User: What surface does the binder cover on this target, a DUF6894 domain-containing protein from Methylobacterium? The binder is an 89-residue minibinder.

Target, possibly a single domain: MPYFYFHLRTPSGLNQDEAGSEFASLEAAYLDAFDAIGTMTVDLMRQKANPWQYGFQITDAAGKTMLDLPFAEYLGRGRRSMLPPTSVDMQRIADELRGRRDAAAQALMRSHALQTALREQGAALQETLAETRRLLSEASRGLAAFRPMRTGSTA

Starting binder: SRRELKREIKKIFKELIEAVRELKHKDDDDEDEVESEMKRALRRLKKVLKKAGSENGVEMVEKILSMPISQYGPQIHDLRLYILLFIAQ

Computed backbone of the complex, before any changes:
């Protein structure tokens, strides 16, 4: 399984993920990071930090950026809550992020599943067509061989 | 000090990640040894997180400890993301 590195952007710079994590796909890495943003946002607000200033930079082992996930994008109107939130505000924010995460995750999972199914169906269809063409070619060659002999040997 | 606690958390979590990687490479007979190492490291991490005032971190570790070993890997990766945030502050 490929390794993905979840570098954390902060107001003081990039906090590099030196260890990385194995995921089957970028989609799986994305879903894991998105799930973590909700909990992390709540902790940031409790510490009077601004989640707008945070984000994940997900890279492969070569350091190539695969995905950029700013926390603010999933908060909607994050700047409106610069003051420390109440416990009710924190629960409301967490519920909103969970809902947006679930919807995005479901859409991504459906798209990936459809692409995989289409690829598999296309490959199976091509195999069937190739075998059908092979059988028809064999039948045509067999028929041609009988036709010349049958024509000449009719008694 | 907070700086010392953050260094200890980084050290313990590095040990956890290495144990998760060992678990994927080991066959049946060695799983109990890796499981013991992981649980020991998780209990140490819980103690340090509690000293650092991270209630969320403590809850995440307690949740992992209540699960079968087969579920530790994915949960430890989620915990790692939280730890990265905690250390950055």
């Amino acid at each position: 399984m490929p390794y993905f590195y979840f570098h954390l952007r902060t107001p003081s710079g990039l906090n590099q993920d030196e260890a990385g994590s194995e995921f089957a796909s970028l989609e799986a890495a994305y879903l894991d990071a998105f799930d973590a943003i909700g909990t992390m946002t709540v902790d940031l607000m409790r510490q009077k930090a601004n989640p707008w200033q945070y984000g994940f930079q997900i890279t492969d082992a070569a350091g190539k950026t695969m995905l950029d996930l700013p926390f603010a994008e999933y908060l909607g109107r994050g700047r409106r809550s610069m003051l420390p939130p109440t416990s009710v505000d924190m629960q409301r924010i967490a519920d909103e992020l969970r809902g947006r995460r679930d919807a995005a995750a479901q859409a991504l999972m459906r798209s990936h599943a459809l692409q995989t199914a289409l690829r598999e169906q296309g490959a199976a269809l091509q195999e069937t067509l190739a075998e059908t063409r092979r059988l028809l070619s064999e039948a045509s060659r067999g028929l041609a061989a009988f036709r010349p002999m049958r024509t000449g040997s009719t008694a | 000090s907070r700086r010392e606690l953050k260094r200890e958390i980084k050290k313990i979590f590095k040990e956890l990640i290495e144990a998760v990687r060992e678990l994927k490479h080991k066959d049946d007979d060695d799983e109990d040894e890796v499981e013991s190492e992981m649980k020991r490291a998780l209990r140490r991490l819980k103690k340090v997180l509690k000293k650092a005032g991270s209630e969320n971190g403590v809850e995440m570790v307690e949740k992992i400890l209540s699960m079968p070993i087969s579920q530790y890997g994915p949960q430890i990766h989620d915990l790692r993301l939280y730890i990265l945030l905690f250390i950055a502050q």

Reply: It covers one face of a helix, together with neighboring strands and loops. All structures and binding changes here are computed predictions, with nothing measured in a lab. Each trial makes replacements in the binder and is compared with the baseline, the best design so far.

User: The first trial is K24->H in the binder's first helix, with L81->M and L84->N in its fourth. The starting design has no reliable placement, so their old contacts are unknown. Is predicted binding better, worse or the same?

Reply: About the same, so the baseline stays. In the variant, H24 grazes target E22, M81 rests on target F6, A36 and F56, and the backbone of N84 hydrogen-bonds to target N15. These plausible contacts bring no clear predicted gain.

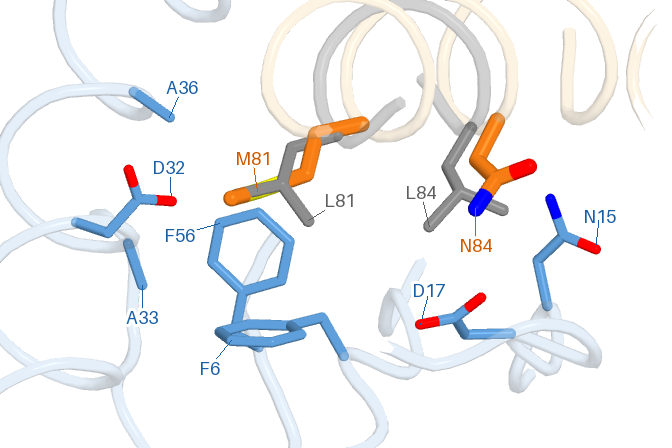
L81->M and L84->N near target F6, N15, A36 and F56, with old side chains gray, new ones orange and target residues blue. These views use one predicted model apiece and draw its polar contacts as dashes; the text counts only contacts that most of the models share.

User: Next is D78->Q in the fourth helix, again with the old contacts unknown. Is it predicted to bind more strongly?

Reply: Yes, it appears to, and it becomes the baseline. Q78 hydrogen-bonds to the side chain and backbone of target D32 and lies against A36. An aspartate would probably be repelled by D32, whereas the longer, neutral glutamine can donate hydrogen bonds to it.

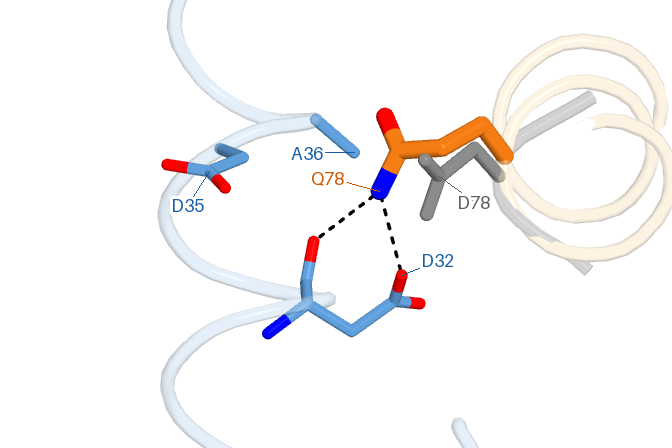
D78->Q beside target D32, D35 and A36.

User: I'm thinking about R21->N, Q78->E and L84->V. R21, in the first helix, hydrogen-bonds to target Y3 and the A19 backbone. Q78 holds target D32 and A36, while L84 touches target D17 and bonds through its backbone to N15. Worth it?

Reply: Probably not. Predicted binding falls sharply, so the baseline stands. The model cannot place this variant reliably. Restoring a negative charge near target D32 is a likely cause, although the shorter side chains at 21 and 84 may contribute.

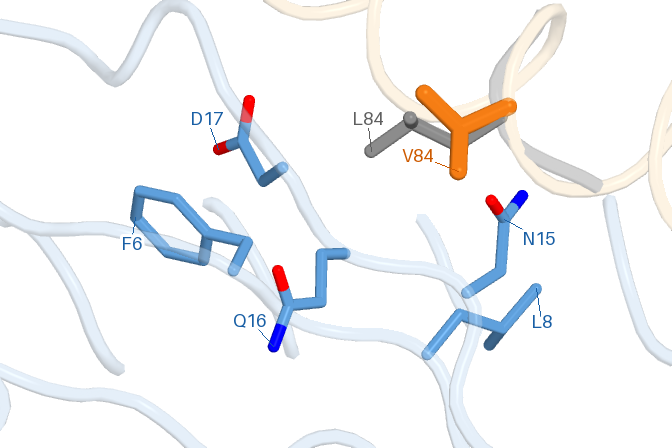
L84->V overlaid on the baseline's pose, near target L8, N15 and D17.

User: H77 and R80, in the fourth helix, both hydrogen-bond to target S21. R80 also forms a salt bridge with target D17 and touches G20. How do H77->N and R80->Y look?

Reply: Unremarkable, with predicted binding about unchanged, and neither is kept. N77 leans on target F23, while Y80 hydrogen-bonds to D17 and lies against it and A19. Binder Q78 loses its bond to the target D32 backbone. The tyrosine's contacts may make up for the missing salt bridge.

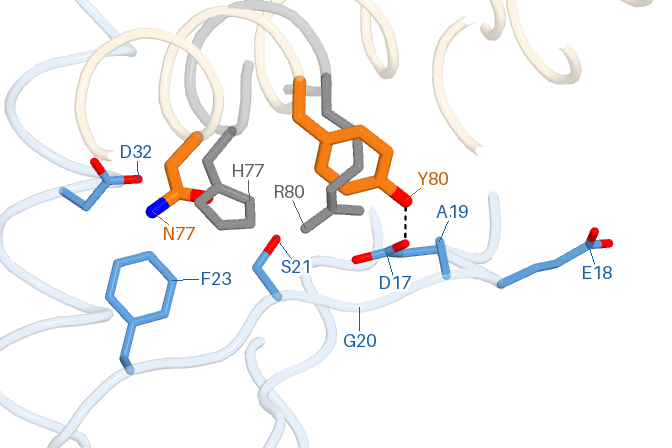
H77->N and R80->Y near target D17, A19, S21 and F23.

User: Now K24->L, L81->D, L85->W and Q89->E. K24 pairs with target E22, and L81 sits on target F6, A36 and F56. L85 nestles among target L8, M40, L44 and Y54, and the terminal Q89 hydrogen-bonds to target Q47. Is this bad news?

Reply: Yes, predicted binding suffers badly, and the set is dropped. No dependable pose remains. Aspartate at 81 would put a charge on a nonpolar patch near target D32, and tryptophan may be too bulky at 85. With the salt bridge from 24 also removed, no single replacement can be blamed.

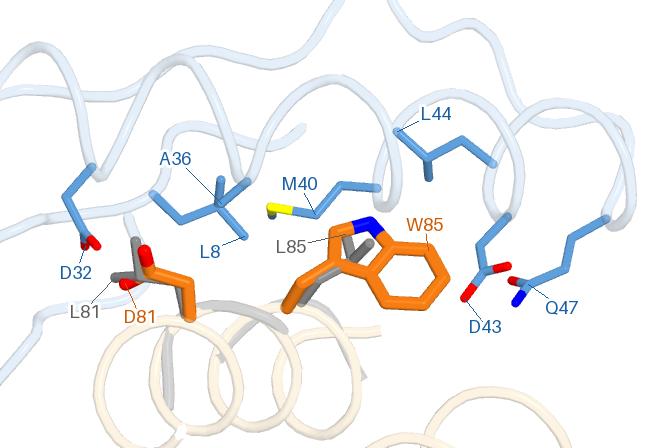
L81->D and L85->W overlaid on the baseline's pose, near target L8, D32, A36, M40 and L44.

User: N56, in the third helix, touches and hydrogen-bonds to target D43. L84 still meets target N15 and D17. Do N56->I and L84->M leave predicted affinity intact?

Reply: It actually increases, and both join the baseline. I56 touches target D43 without the hydrogen bond, M84 keeps the leucine's contacts, and binder A88 loses touch with target N15. These contacts don't explain the gain.

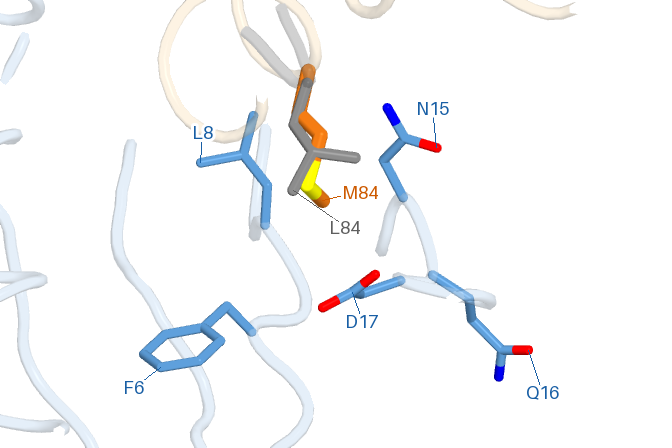
L84->M near target L8, N15 and D17.

User: Take E18->A, H77->R and L81->K. Binder E18, in the first helix, has no lasting contact. H77 now touches target F6, S21 and F23 and hydrogen-bonds to S21 and D32. L81 covers target F6, A36 and F56. Better, worse or the same?

Reply: Predicted to be better, and all three carry forward. A18 stays out of contact. R77 rests on target F23, K81 keeps the leucine's partners and adds A33, and both form salt bridges with D32. Binder Q78 also reaches target D35. Lysine plausibly fits because its hydrocarbon stem covers the nonpolar patch while its tip reaches the acid, though its own contribution isn't isolated.

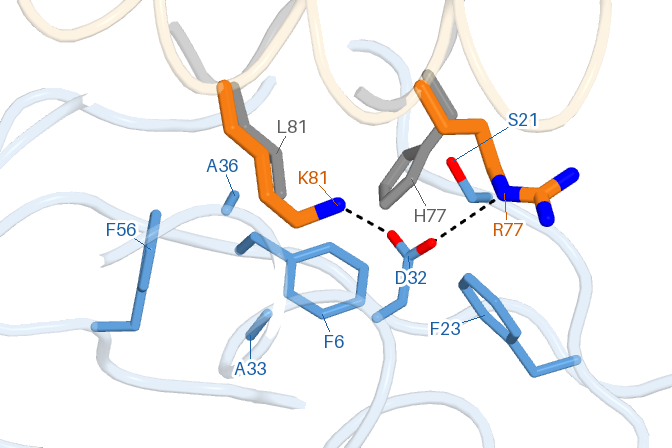
H77->R and L81->K around target F6, F23, D32, A36 and F56.

User: Q78 now hydrogen-bonds to target D32 and the A36 backbone and touches D35. R80 pairs with target D17 and bonds to S21 and the G20 backbone. With Q78->N and R80->Y, is stronger binding predicted?

Reply: No, it appears much weaker, so the baseline holds. N78 only touches target A36, Y80 contacts and hydrogen-bonds to D17, and binder M84 picks up target L8. Asparagine is one carbon shorter than glutamine and probably cannot reach the same partners. Since Y80 is tolerated in an earlier trial, position 78 is the likelier cause, though the background differs.

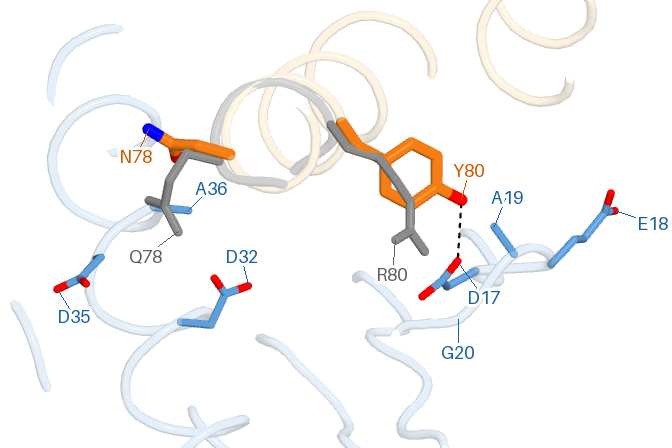
Q78->N and R80->Y near target D17, G20, D32 and A36.

User: What about I56->T, R77->K, K81->Q and L85->E? I56 touches target D43 and R46. R77 and K81 pair with target D32 while covering F23 and the F6 patch, respectively, and L85 sits among target L8, M40, L44 and Y54. Worth it?

Reply: Probably not. A large drop in binding is predicted, and none is kept. The variant has no trustworthy placement. Burying glutamate in the nonpolar pocket around 85 is likely costly, and glutamine at 81 gives up a salt bridge, but their effects can't be separated from the others.

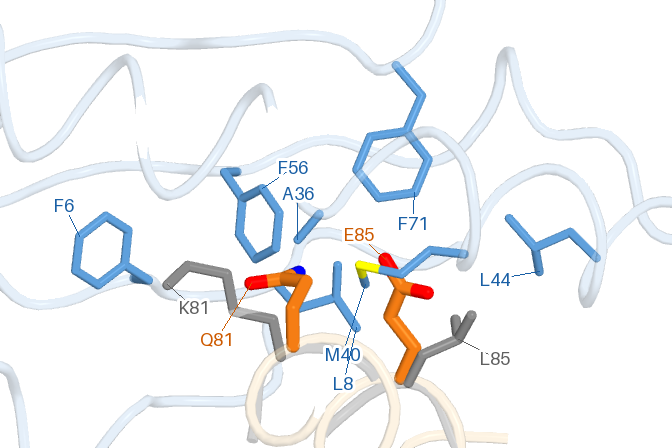
K81->Q and L85->E overlaid on the baseline's pose, near target F6, L8, M40, L44 and F56.

User: Next come R21->K, R77->N, R80->K and K81->L. R21 touches target Y3 and bonds to the A19 backbone. R77 and K81 pair with target D32, and R80 with D17. How does that look?

Reply: Predicted binding is about level, so the baseline stays. K21 only brushes target Y3 and A19. N77 hydrogen-bonds to target S21 and D32, K80 keeps the D17 salt bridge, and L81 covers F6, A36 and F56. Binder I17 gains target A19, while binder Q78 loses target D35 and its bond to A36. The D32 salt bridges thus seem dispensable when hydrogen bonds and nonpolar cover remain.

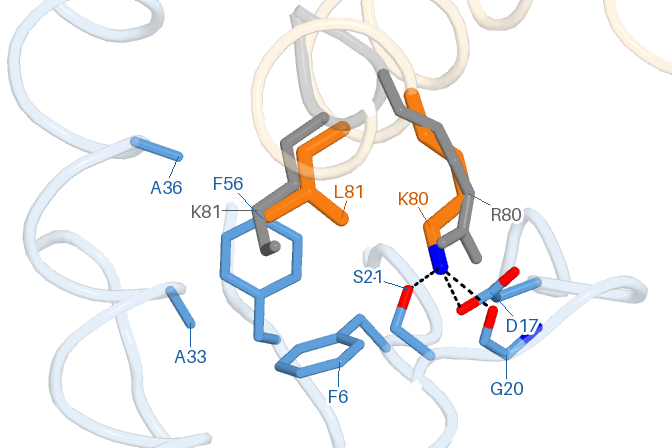
R80->K and K81->L near target F6, D17, G20, A36 and F56.

User: Consider S54->K, S66->A, R80->K and Y82->F. S54, in a loop, and S66, in the third helix, make no lasting contact. R80 holds target D17, G20 and S21, and Y82 lies against target D43. Is this bad news?

Reply: No, good news: predicted binding rises, and all four enter the baseline. K54 forms a salt bridge with target D43, and A66 stays out of contact. K80 keeps the arginine's polar bonds, and F82 still lies against D43. Binder I56 gains target V42, and binder M84 gains target L8. The new charge pair is an attractive explanation, but it isn't tested alone.

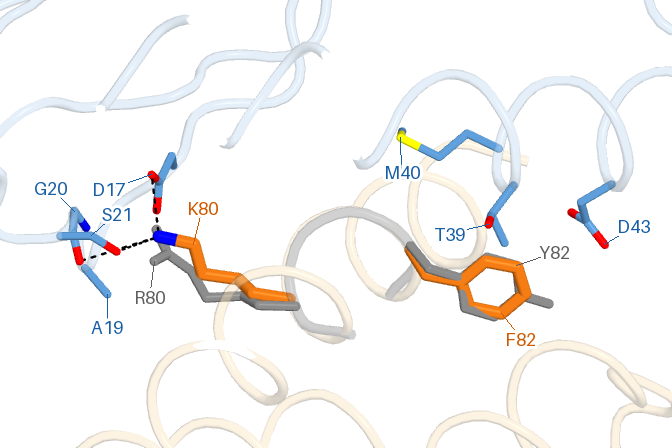
R80->K and Y82->F near target D17, G20, S21 and D43.

User: A88, late in the fourth helix, rests against target N15. Does A88->S leave predicted affinity intact?

Reply: Yes, essentially intact, and the baseline keeps alanine. S88 touches N15 too, and its hydroxyl finds no hydrogen bond with the target, which may be why little changes.

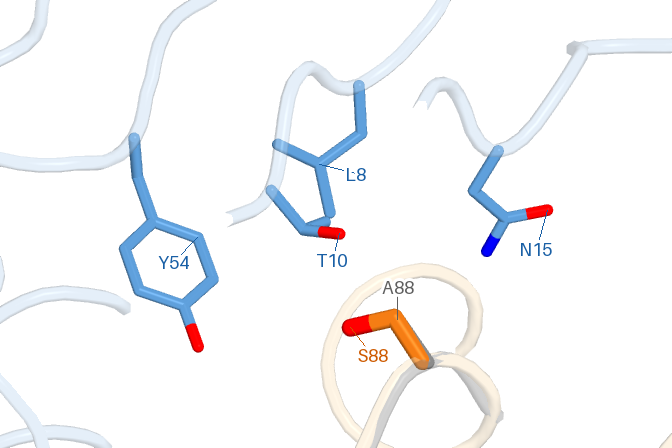
A88->S near target L8, T10, N15 and Y54.

User: K14 in the first helix and K39 in the second have no persistent target contacts. Are K14->R and K39->R better, worse or the same?

Reply: Predicted to be about the same, so neither is kept. The arginines make no persistent contacts either, and binder M84 slips off target L8. Keeping the same charge away from the interface probably matters little.

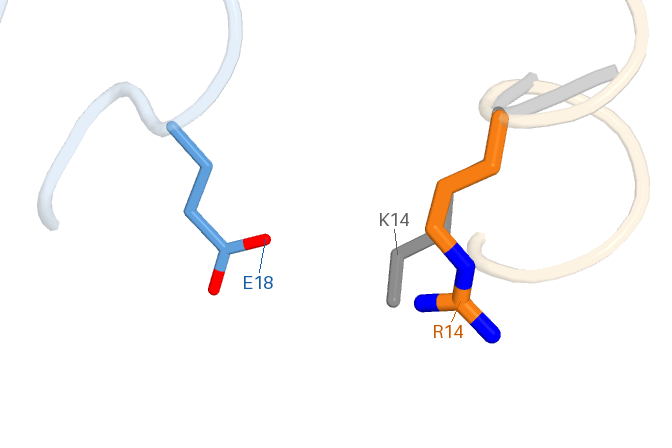
K14->R with target E18.

User: Now K14->R, E37->R and I87->T. K14 and E37, the latter in the second helix, lack steady contacts, and I87 in the fourth just brushes target N15. Is stronger binding predicted?

Reply: No, it appears comparable, and the baseline is unchanged. R14 grazes target E18, R37 finds no partner, T87 hydrogen-bonds to target N15, and binder F82 gains target T39. A hydrogen bond at the rim may merely replace one with water.

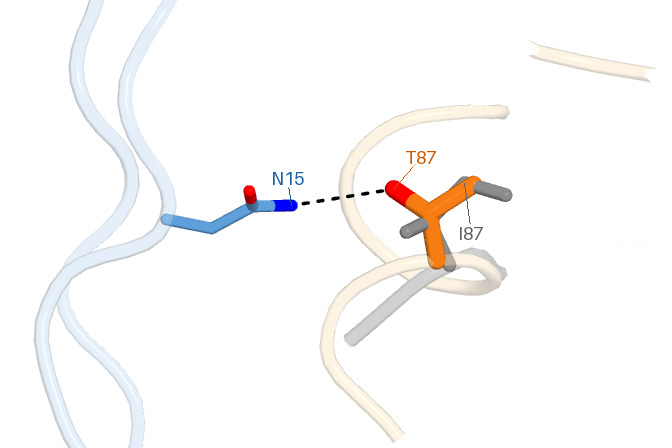
I87->T beside target N15.

User: And E37->R alone, where the glutamate has no steady target partner? Worth it?

Reply: Not for binding, as no real change is expected, and E37 stays. R37 has no partner either, so the reversed charge is probably too distant to matter.

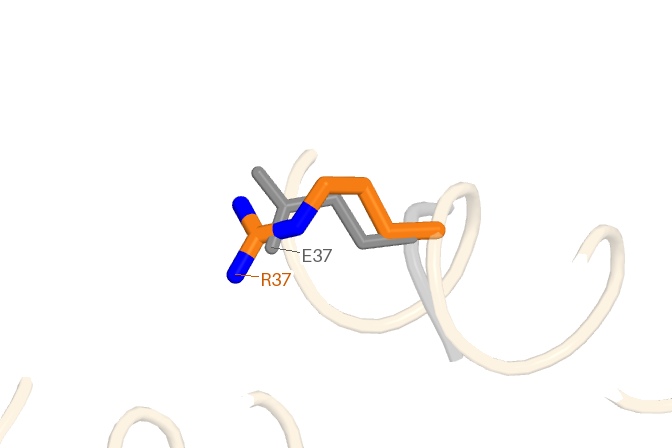
E37->R, with no target residue close enough to be drawn.

User: Which design is best overall, and what does this target want?

Reply: The best carries E18->A, S54->K, N56->I, S66->A, H77->R, D78->Q, R80->K, L81->K, Y82->F and L84->M. It is predicted to bind far better than the start, with a confidently modelled interface.

Final binder: SRRELKREIKKIFKELIAAVRELKHKDDDDEDEVESEMKRALRRLKKVLKKAGKEIGVEMVEKILAMPISQYGPQIRQLKKFIMLFIAQ

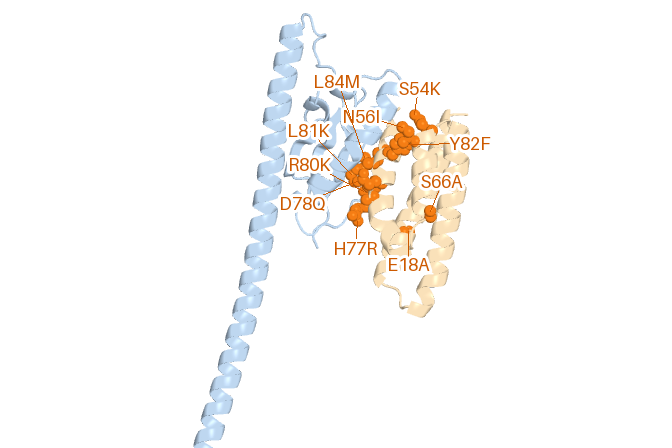
The whole final complex, with the target pale blue, the binder pale orange and side chains that differ from the start as orange spheres.

The predictions favor an interface carried by the binder's fourth helix. The clearest preference is glutamine at 78, neutral and long enough to hydrogen-bond with target D32. They also favor leucine at 85, in the pocket of target L8, M40, L44 and Y54, and a long hydrocarbon stretch at 81, from lysine or leucine, over target F6, A36 and F56. M84 and F82 add packing, as does I56 from the third helix.

Around this core, the best design sets positive side chains against the target's acids: K24 at E22, K54 at D43, R77 and K81 at D32, and K80 at D17. Positions 77 and 80 can also accept neutral hydrogen-bonding residues, and the replacements tried at 14, 37, 39, 87 and 88 make little difference.

The predictions argue against an acid or a shorter side chain at 78, an acid at 81, and glutamate or tryptophan at 85. Apart from aspartate at 78, those warnings rest on replacements made in groups, so they remain inferences.